Q: How can a nanobody grip a site that mixes greasy side chains, charges and exposed backbone, when every polar group it buries needs a partner to replace water? The target is an NlpC/P60 family protein from Vibrio.

Target sequence: MKHRSVLMEAYDKWKGVPYLYGGQTRQGVDCSALVQTFFKQNFAYHLPRTTRTQSKVGHSITPFDKKEVGDLLFFKITRKSQHVGIYIGHQQFIHASQSNGVIISRLDNPYWSNKLWQIRRVSFSVSVTD

Starting nanobody: QVQLQESGGGLVQAGGSLRLSCAASGNTSRIRVAGWYRQAPGKEREFVASIRRNGITYYADSVKGRFTISRDNAKNTVYLQMNSLKPEDTAVYYCAVVVDDRLLGDEDVDYWGQGTQVTVSS

The two are predicted to dock like this:
Amino acid sequence: MKHRSVLMEAYDKWKGVPYLYGGQTRQGVDCSALVQTFFKQNFAYHLPRTTRTQSKVGHSITPFDKKEVGDLLFFKITRKSQHVGIYIGHQQFIHASQSNGVIISRLDNPYWSNKLWQIRRVSFSVSVTD
Amino acid sequence: QVQLQESGGGLVQAGGSLRLSCAASGNTSRIRVAGWYRQAPGKEREFVASIRRNGITYYADSVKGRFTISRDNAKNTVYLQMNSLKPEDTAVYYCAVVVDDRLLGDEDVDYWGQGTQVTVSS
Repeated sequence: MKHRSVLMEAYDKWKGVPYLYGGQTRQGVDCSALVQTFFKQNFAYHLPRTTRTQSKVGHSITPFDKKEVGDLLFFKITRKSQHVGIYIGHQQFIHASQSNGVIISRLDNPYWSNKLWQIRRVSFSVSVTD
Repeated sequence: QVQLQESGGGLVQAGGSLRLSCAASGNTSRIRVAGWYRQAPGKEREFVASIRRNGITYYADSVKGRFTISRDNAKNTVYLQMNSLKPEDTAVYYCAVVVDDRLLGDEDVDYWGQGTQVTVSS
């Protein structure tokens, strides 16, 4: 619950920022830069810059129903094009969409569920005893 | 605008403990999250722990249960208590902070300390 709240707070700050290939700012951001920025700004955790390198961090989550809030979702859009988002529970994920900018989308939408190929969990855990 | 000074590193035998300190100065009221990284020779810098302004903490899996991050708001200081130290904990430890930059609106501003060496002998 607290981890989702941190991610939702970050989303409120970034929602609607347009997609820009290679972008890293609020004037335009790509999918992996958004993920990198969220983890840096909210956890002081530094992820690699690209979707490909992000897809190798932490450990793989199998089967997909073991996914938890904060896990990275990797989608194959084309044979050479990948996309990444952050799972926030309730079949929802935050990402920078090419058509809609930074938005929450649903994982149970067939477009996304059919393209999901990997889930990764970054090698850290939240303490609830603050 | 923020300056960081680490201290508390040194040489310790396996099984021992050390406490690292990171004193922050400058415009510290806007620090959103503070944390510790480490870098061993020949390896990439890796995340160790972080603590948010509201007290929520995060730990790398490799240190969970052995290391504790805390802060003293009055002293603008972040601590890393390291217990049950192992030779693989040997590294330069870096303090880092991320600043909430509402004035610039778009900030991804982080500051890093100079690092303090921790060496754990067998």

A: By matching the surface patch by patch. The structures and binding effects discussed here all come from prediction rather than measurement. Numbering runs sequentially along each chain, with no antibody scheme. Mutations are in the binder, and each variant is built on and compared with the incumbent, the best design so far.

Q: The binder's V33, in CDR1, rests against target A44. Would V33I be a step backward?

A: Yes, predicted binding worsens sharply, and the variant finds no reliable pose. Isoleucine adds just one carbon, so the fit here may be too tight for anything larger. V33 stays.

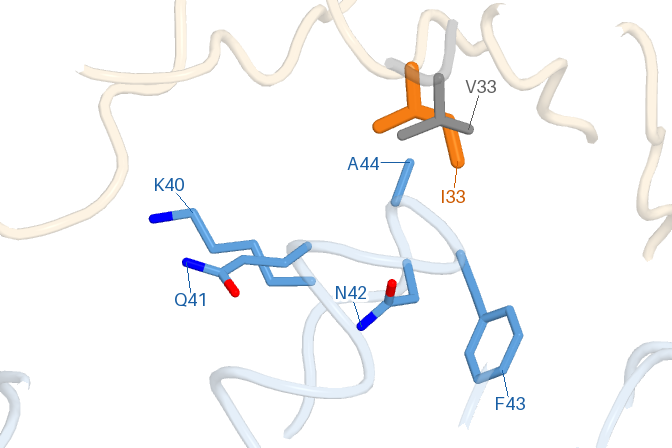
V33I near target K40 to A44, with the old side chain gray, the new one orange and target residues blue. Throughout, dashed lines are the polar contacts of just the one model drawn; the discussion ignores those that don't recur across predictions.

Q: Y59, in CDR2, pairs backbone to backbone with target S125 and leans on S127. Does Y59N leave binding unchanged?

A: No, predicted binding goes up, and this becomes the incumbent. N59 keeps the backbone pairing and hydrogen-bonds to S127, while binder Y58 gains contact with S125. A small amide probably suits this serine-bearing edge better than a bulky ring.

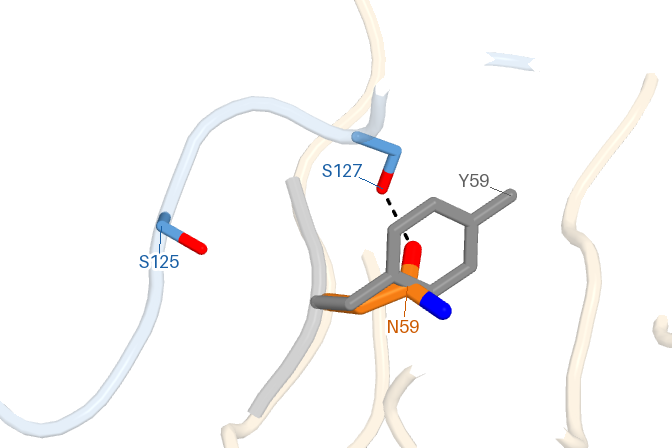
Y59N with target S125 and S127.

Q: D106, in CDR3, lies against target R26 in a salt bridge. Is binding gained or reduced with D106E?

A: Greatly reduced in the prediction, with no dependable pose. The charge is the same, so the extra length or flexibility may be at fault. D106 remains.

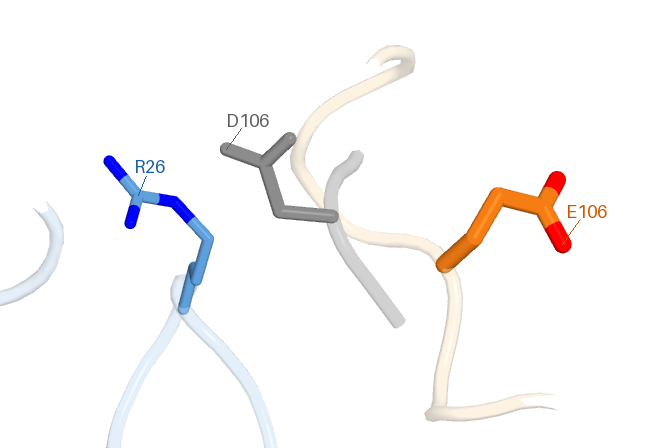
D106E with target R26.

Q: R102, also in CDR3, has no lasting contact with the target. How would you characterise the impact of R102A on the bound state?

A: The modelled bound state is essentially unaltered, and R102 is kept. Alanine makes no steady contact either. Binder D106 loses its salt bridge to target R26, which suggests that pairing contributes little.

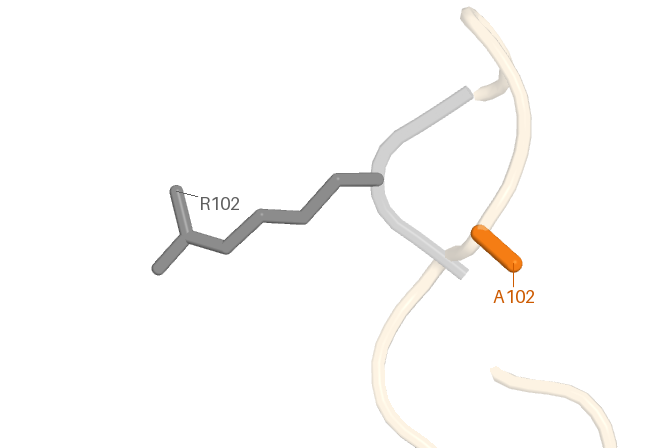
R102A, with no target residue near enough to draw.

Q: Y58, in CDR2, nestles against target F43, F124, S125 and V126. Would Y58T set the binder back?

A: Yes, computed binding worsens, so tyrosine stays. Threonine still reaches F124 and V126 but loses F43 and S125, and binder N59 loses its hydrogen bond to S127. The disturbance to that neighbour may be part of the cost.

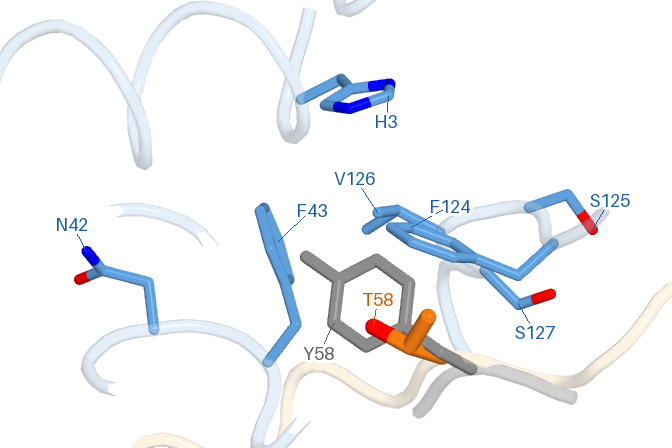
Y58T with target F43 and F124 to S127.

Q: Does Y58E, at that same aromatic patch, leave binding as it is?

A: No, predicted binding falls steeply, and no convincing pose emerges. A carboxylate among phenylalanines and valine would probably shed water without finding a partner. The mutation is dropped.

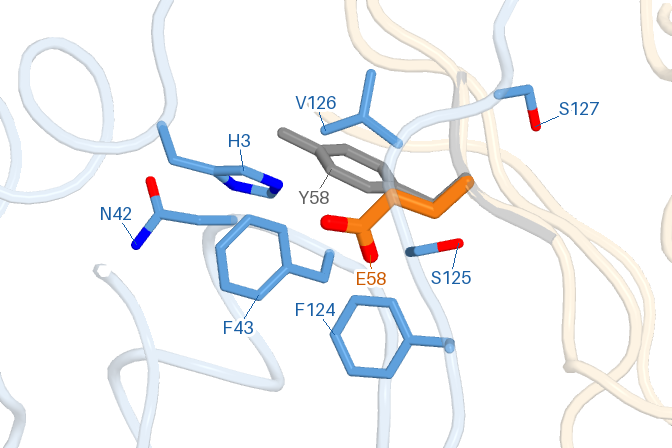
Y58E with target F43 and F124 to S127.

Q: D100, in CDR3, makes no consistent target contact. Is binding gained or reduced with D100L?

A: Gained, by prediction, giving a new incumbent. Leucine settles against target Q41, and binder D108 now meets K40 in a salt bridge. Replacing a charge with a nonpolar side chain plausibly covers glutamine's carbon stem and helps position the loop.

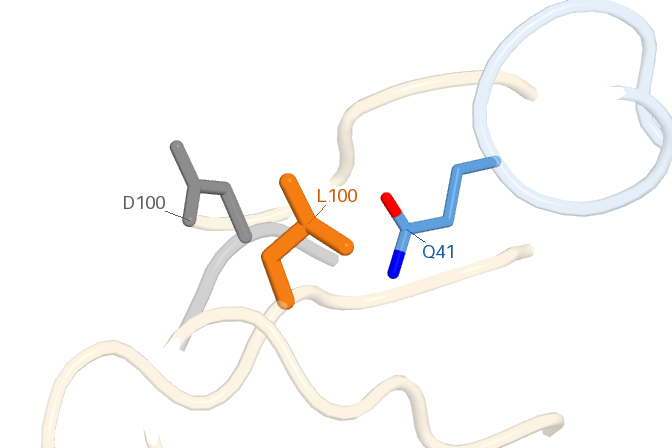
D100L with target Q41.

Q: R32, in CDR1, touches target Q41 and hydrogen-bonds to its backbone and to N42, with K13 close by. What does R32N do to the bound state?

A: The modelled bound state is stabilised, and N32 is carried forward. Asparagine retains only the hydrogen bond to the Q41 backbone. Removing a positive charge beside K13 likely relieves enough repulsion to outweigh the lost contacts.

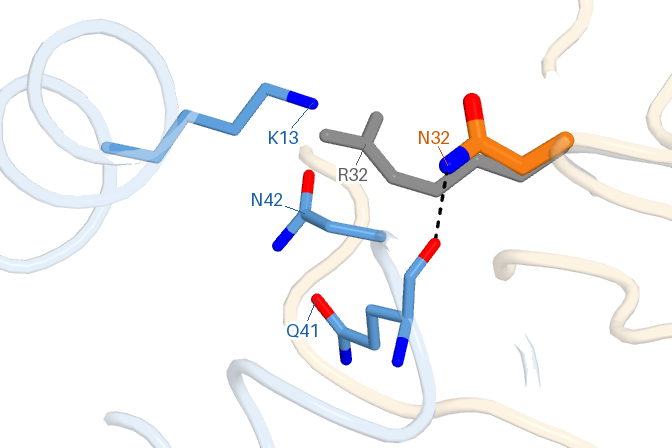
R32N with target K13, Q41 and N42.

Q: In this incumbent, D106 touches target R26 without a salt bridge. Would D106E be a step backward here?

A: Yes, predicted binding is again far weaker, and aspartate stays. Glutamate only grazes K13, R26 and Q41, although binder G105 gains a backbone hydrogen bond to R26 and binder E107 meets T25. The loop seems to shift without seating the longer acid.

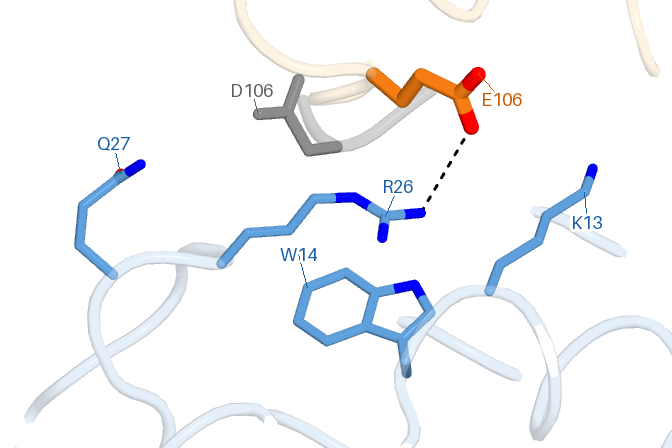
D106E with target K13, W14, R26 and Q27.

Q: Y58 still contacts target F43, F124, S125 and V126. Does removing its hydroxyl with Y58F leave binding unchanged?

A: No, computed binding goes down, so it is not adopted. Phenylalanine keeps F43, F124 and V126 but loses S125. The hydroxyl may help seat the ring, though no hydrogen bond from it is evident.

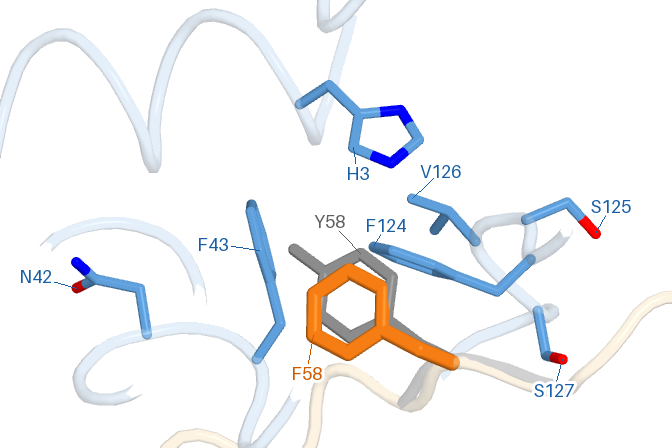
Y58F with target F43 and F124 to S127.

Q: V98, in CDR3, sits against target K40 and A44. Is binding gained or reduced with V98I?

A: Neither; predicted binding is about the same, and V98 remains. Isoleucine touches the same residues, while binder T57 gains a backbone hydrogen bond to S127. There appears to be room for the added carbon, but little for it to do.

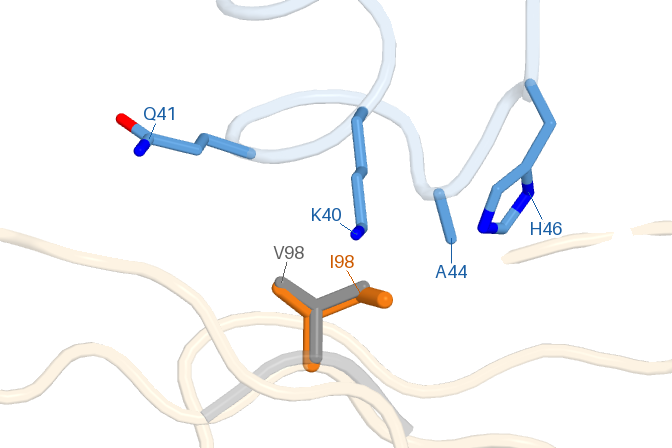
V98I with target K40, Q41, A44 and H46.

Q: G105, in CDR3, has no stable contact with the target. How does G105L affect the bound state?

A: It is strongly destabilised in the model, so glycine stays. Leucine reaches target K13, but binder Y58 loses S125. A bulky side chain may force the loop into a less suitable shape.

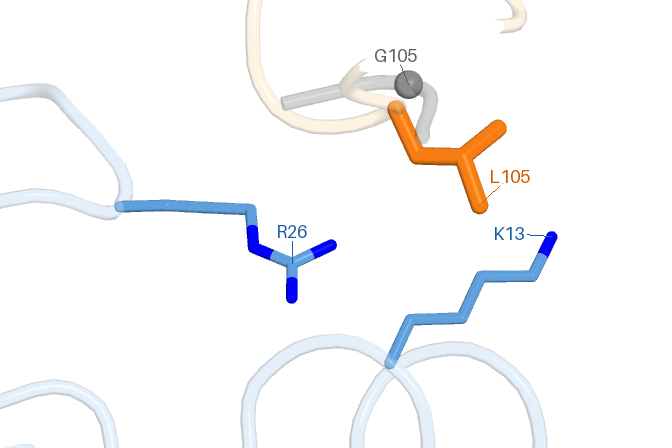
G105L with target K13 and R26.

Q: D108, in CDR3, lies against target K40 and Q41, with a salt bridge to the first and a hydrogen bond to the second. Would D108E be a step backward?

A: Yes, a large one in predicted binding, and it is discarded. Glutamate touches Q41 but forms neither bond. Binder L100 also loses Q41, D106 loses R26 and Y58 loses S125. Aspartate's shorter reach probably places the charge where the whole arrangement needs it.

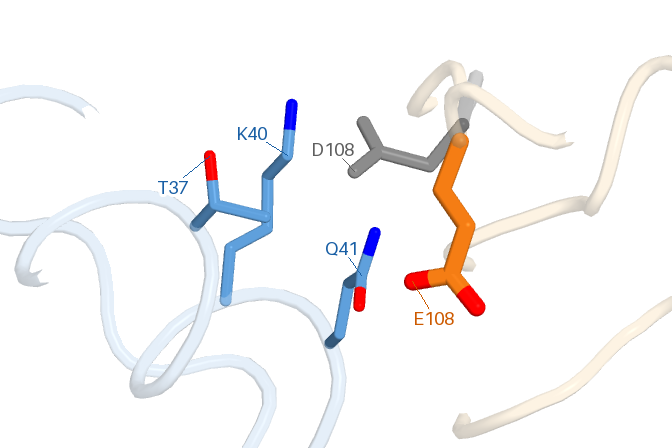
D108E with target T37, K40 and Q41.

Q: Back at G105, with no steady target contact, does G105S leave binding unchanged?

A: Yes, roughly unchanged in the prediction, and the incumbent stands. Serine just brushes target R26, and binder T57 loses a hydrogen bond to S127. Set beside leucine, this suggests the position needs to be small without having to be glycine.

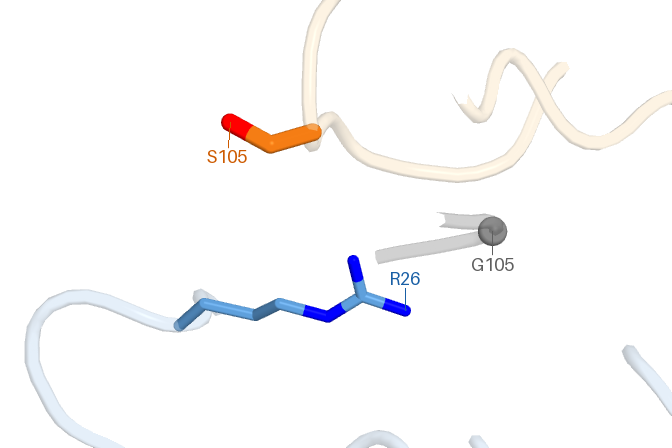
G105S with target R26.

Q: Is binding gained or reduced when Y58S removes the ring lying against target F43, F124, S125 and V126?

A: Neither; computed binding is about level, and Y58 is retained. Serine touches only F124, while binder I56 picks up target V6. That might compensate, but the contacts do not really explain why serine fares better than threonine or phenylalanine.

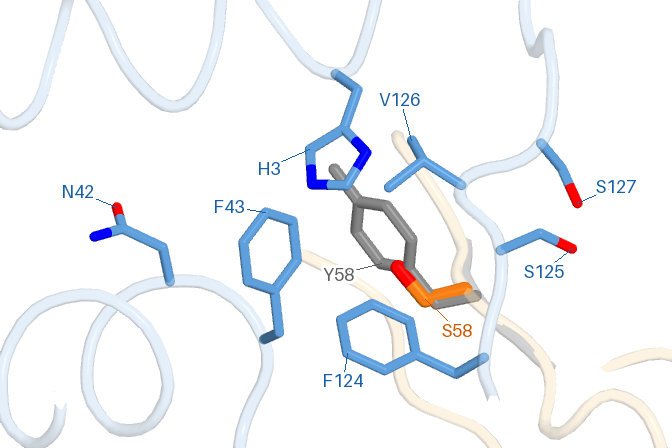
Y58S with target F43 and F124 to S127.

Q: How would you characterise the impact of Y58L, at that same patch, on the bound state?

A: The predicted bound state is greatly destabilised, so tyrosine stays. Leucine keeps F43, F124 and V126, and binder D61 and K64 gain contact with F124 and S125 respectively. However, binder F47 loses F124, and both T57 and N59 lose hydrogen bonds to S127. As with threonine, branching may unsettle the neighbours along the strand.

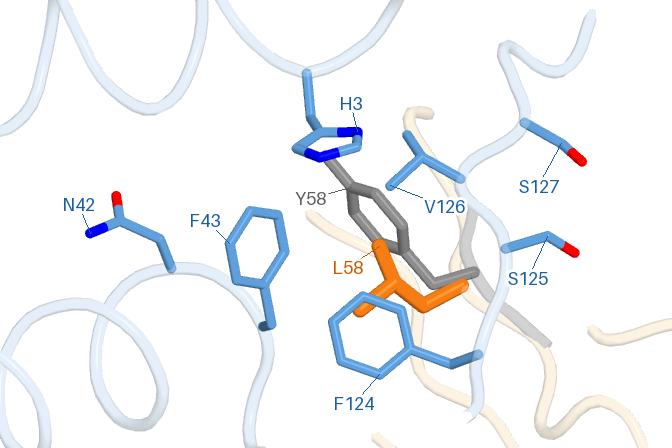
Y58L with target F43 and F124 to S127.

Q: D106 rests against target R26. Would trading its charge for a ring, D106F, be a step backward?

A: No, predicted binding more or less stands still, and D106 is kept. Phenylalanine contacts K13, W14 and R26, and its backbone hydrogen-bonds to Q41. The acid seems dispensable, perhaps because a flat ring can lie against tryptophan and positively charged side chains.

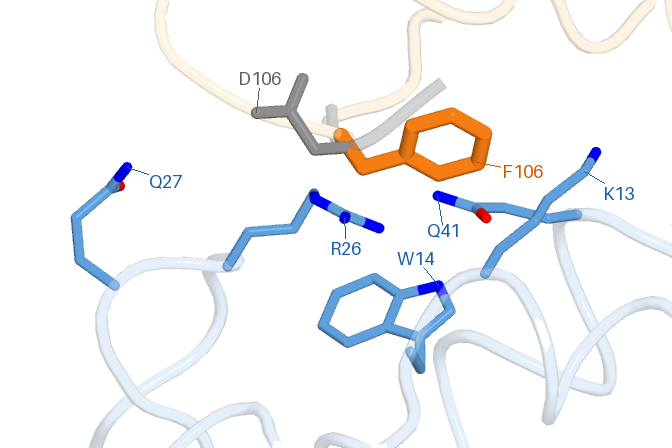
D106F with target K13, W14, R26 and Q41.

Q: Does D106V, replacing the same aspartate beside target R26, leave binding unchanged?

A: No, computed binding drops heavily, and the mutation is set aside. Valine touches W14 and R26 and makes the backbone hydrogen bond to Q41, but binder T57 loses a hydrogen bond to S127 and Y58 loses S125. With aspartate and phenylalanine tolerated, but glutamate and valine not, shape probably matters more than charge.

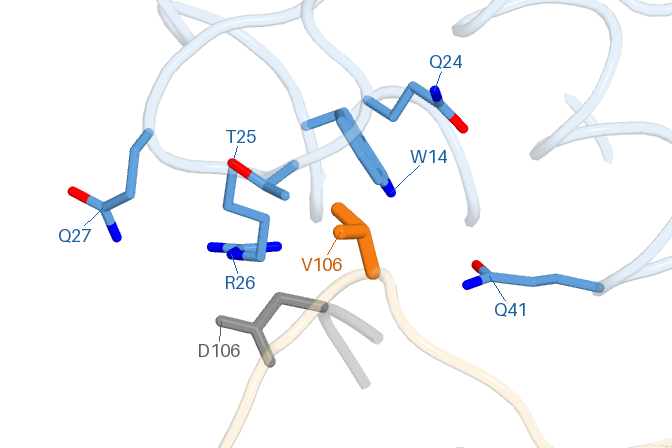
D106V with target W14, R26 and Q41.

Q: Which design comes out best overall?

A: The one carrying R32N/Y59N/D100L. Its predicted binding is far better than the starting nanobody's, though confidence in the modelled interface is only moderate.

Final sequence: QVQLQESGGGLVQAGGSLRLSCAASGNTSRINVAGWYRQAPGKEREFVASIRRNGITYNADSVKGRFTISRDNAKNTVYLQMNSLKPEDTAVYYCAVVVLDRLLGDEDVDYWGQGTQVTVSS

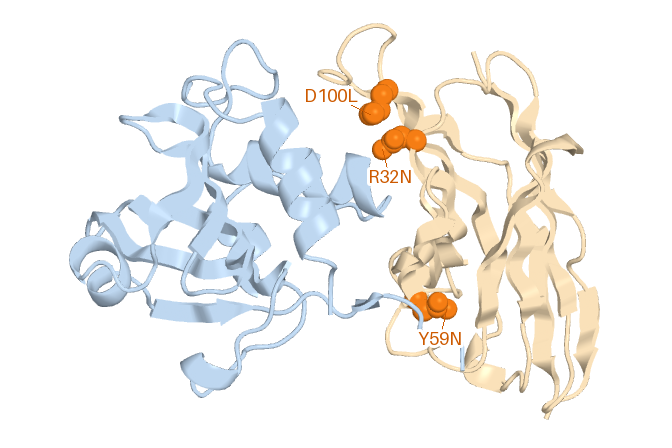
The whole final complex, with the target pale blue, the binder pale orange and side chains that differ from the start as orange spheres.

Q: What does this target want from a binder?

A: The predictions favor pairing with its S123 to S127 stretch through the backbones of binder T57, N59 and D61, with a small amide at 59. Binder V33, F47 and Y58 cover the nonpolar surface around target F43, A44 and F124. Binder Y37, S50 and R52 bond to exposed target backbone, and R52 pairs with target E9, though these positions are untested.

Around target K40 and Q41, the predictions favor a short acid at binder 108, leucine at 100 and a neutral amide at 32, with binder D110 also pairing with K40. Position 105 should stay small. Tyrosine or serine serves at 58, valine or isoleucine at 98, and aspartate or phenylalanine at 106.

They disfavor arginine at 32 beside target K13, isoleucine at 33, leucine at 105, valine at 106, and glutamate at 106 or 108. At 58, glutamate and leucine are especially costly, and threonine and phenylalanine also lose ground. Even a single added carbon can be too much for this surface.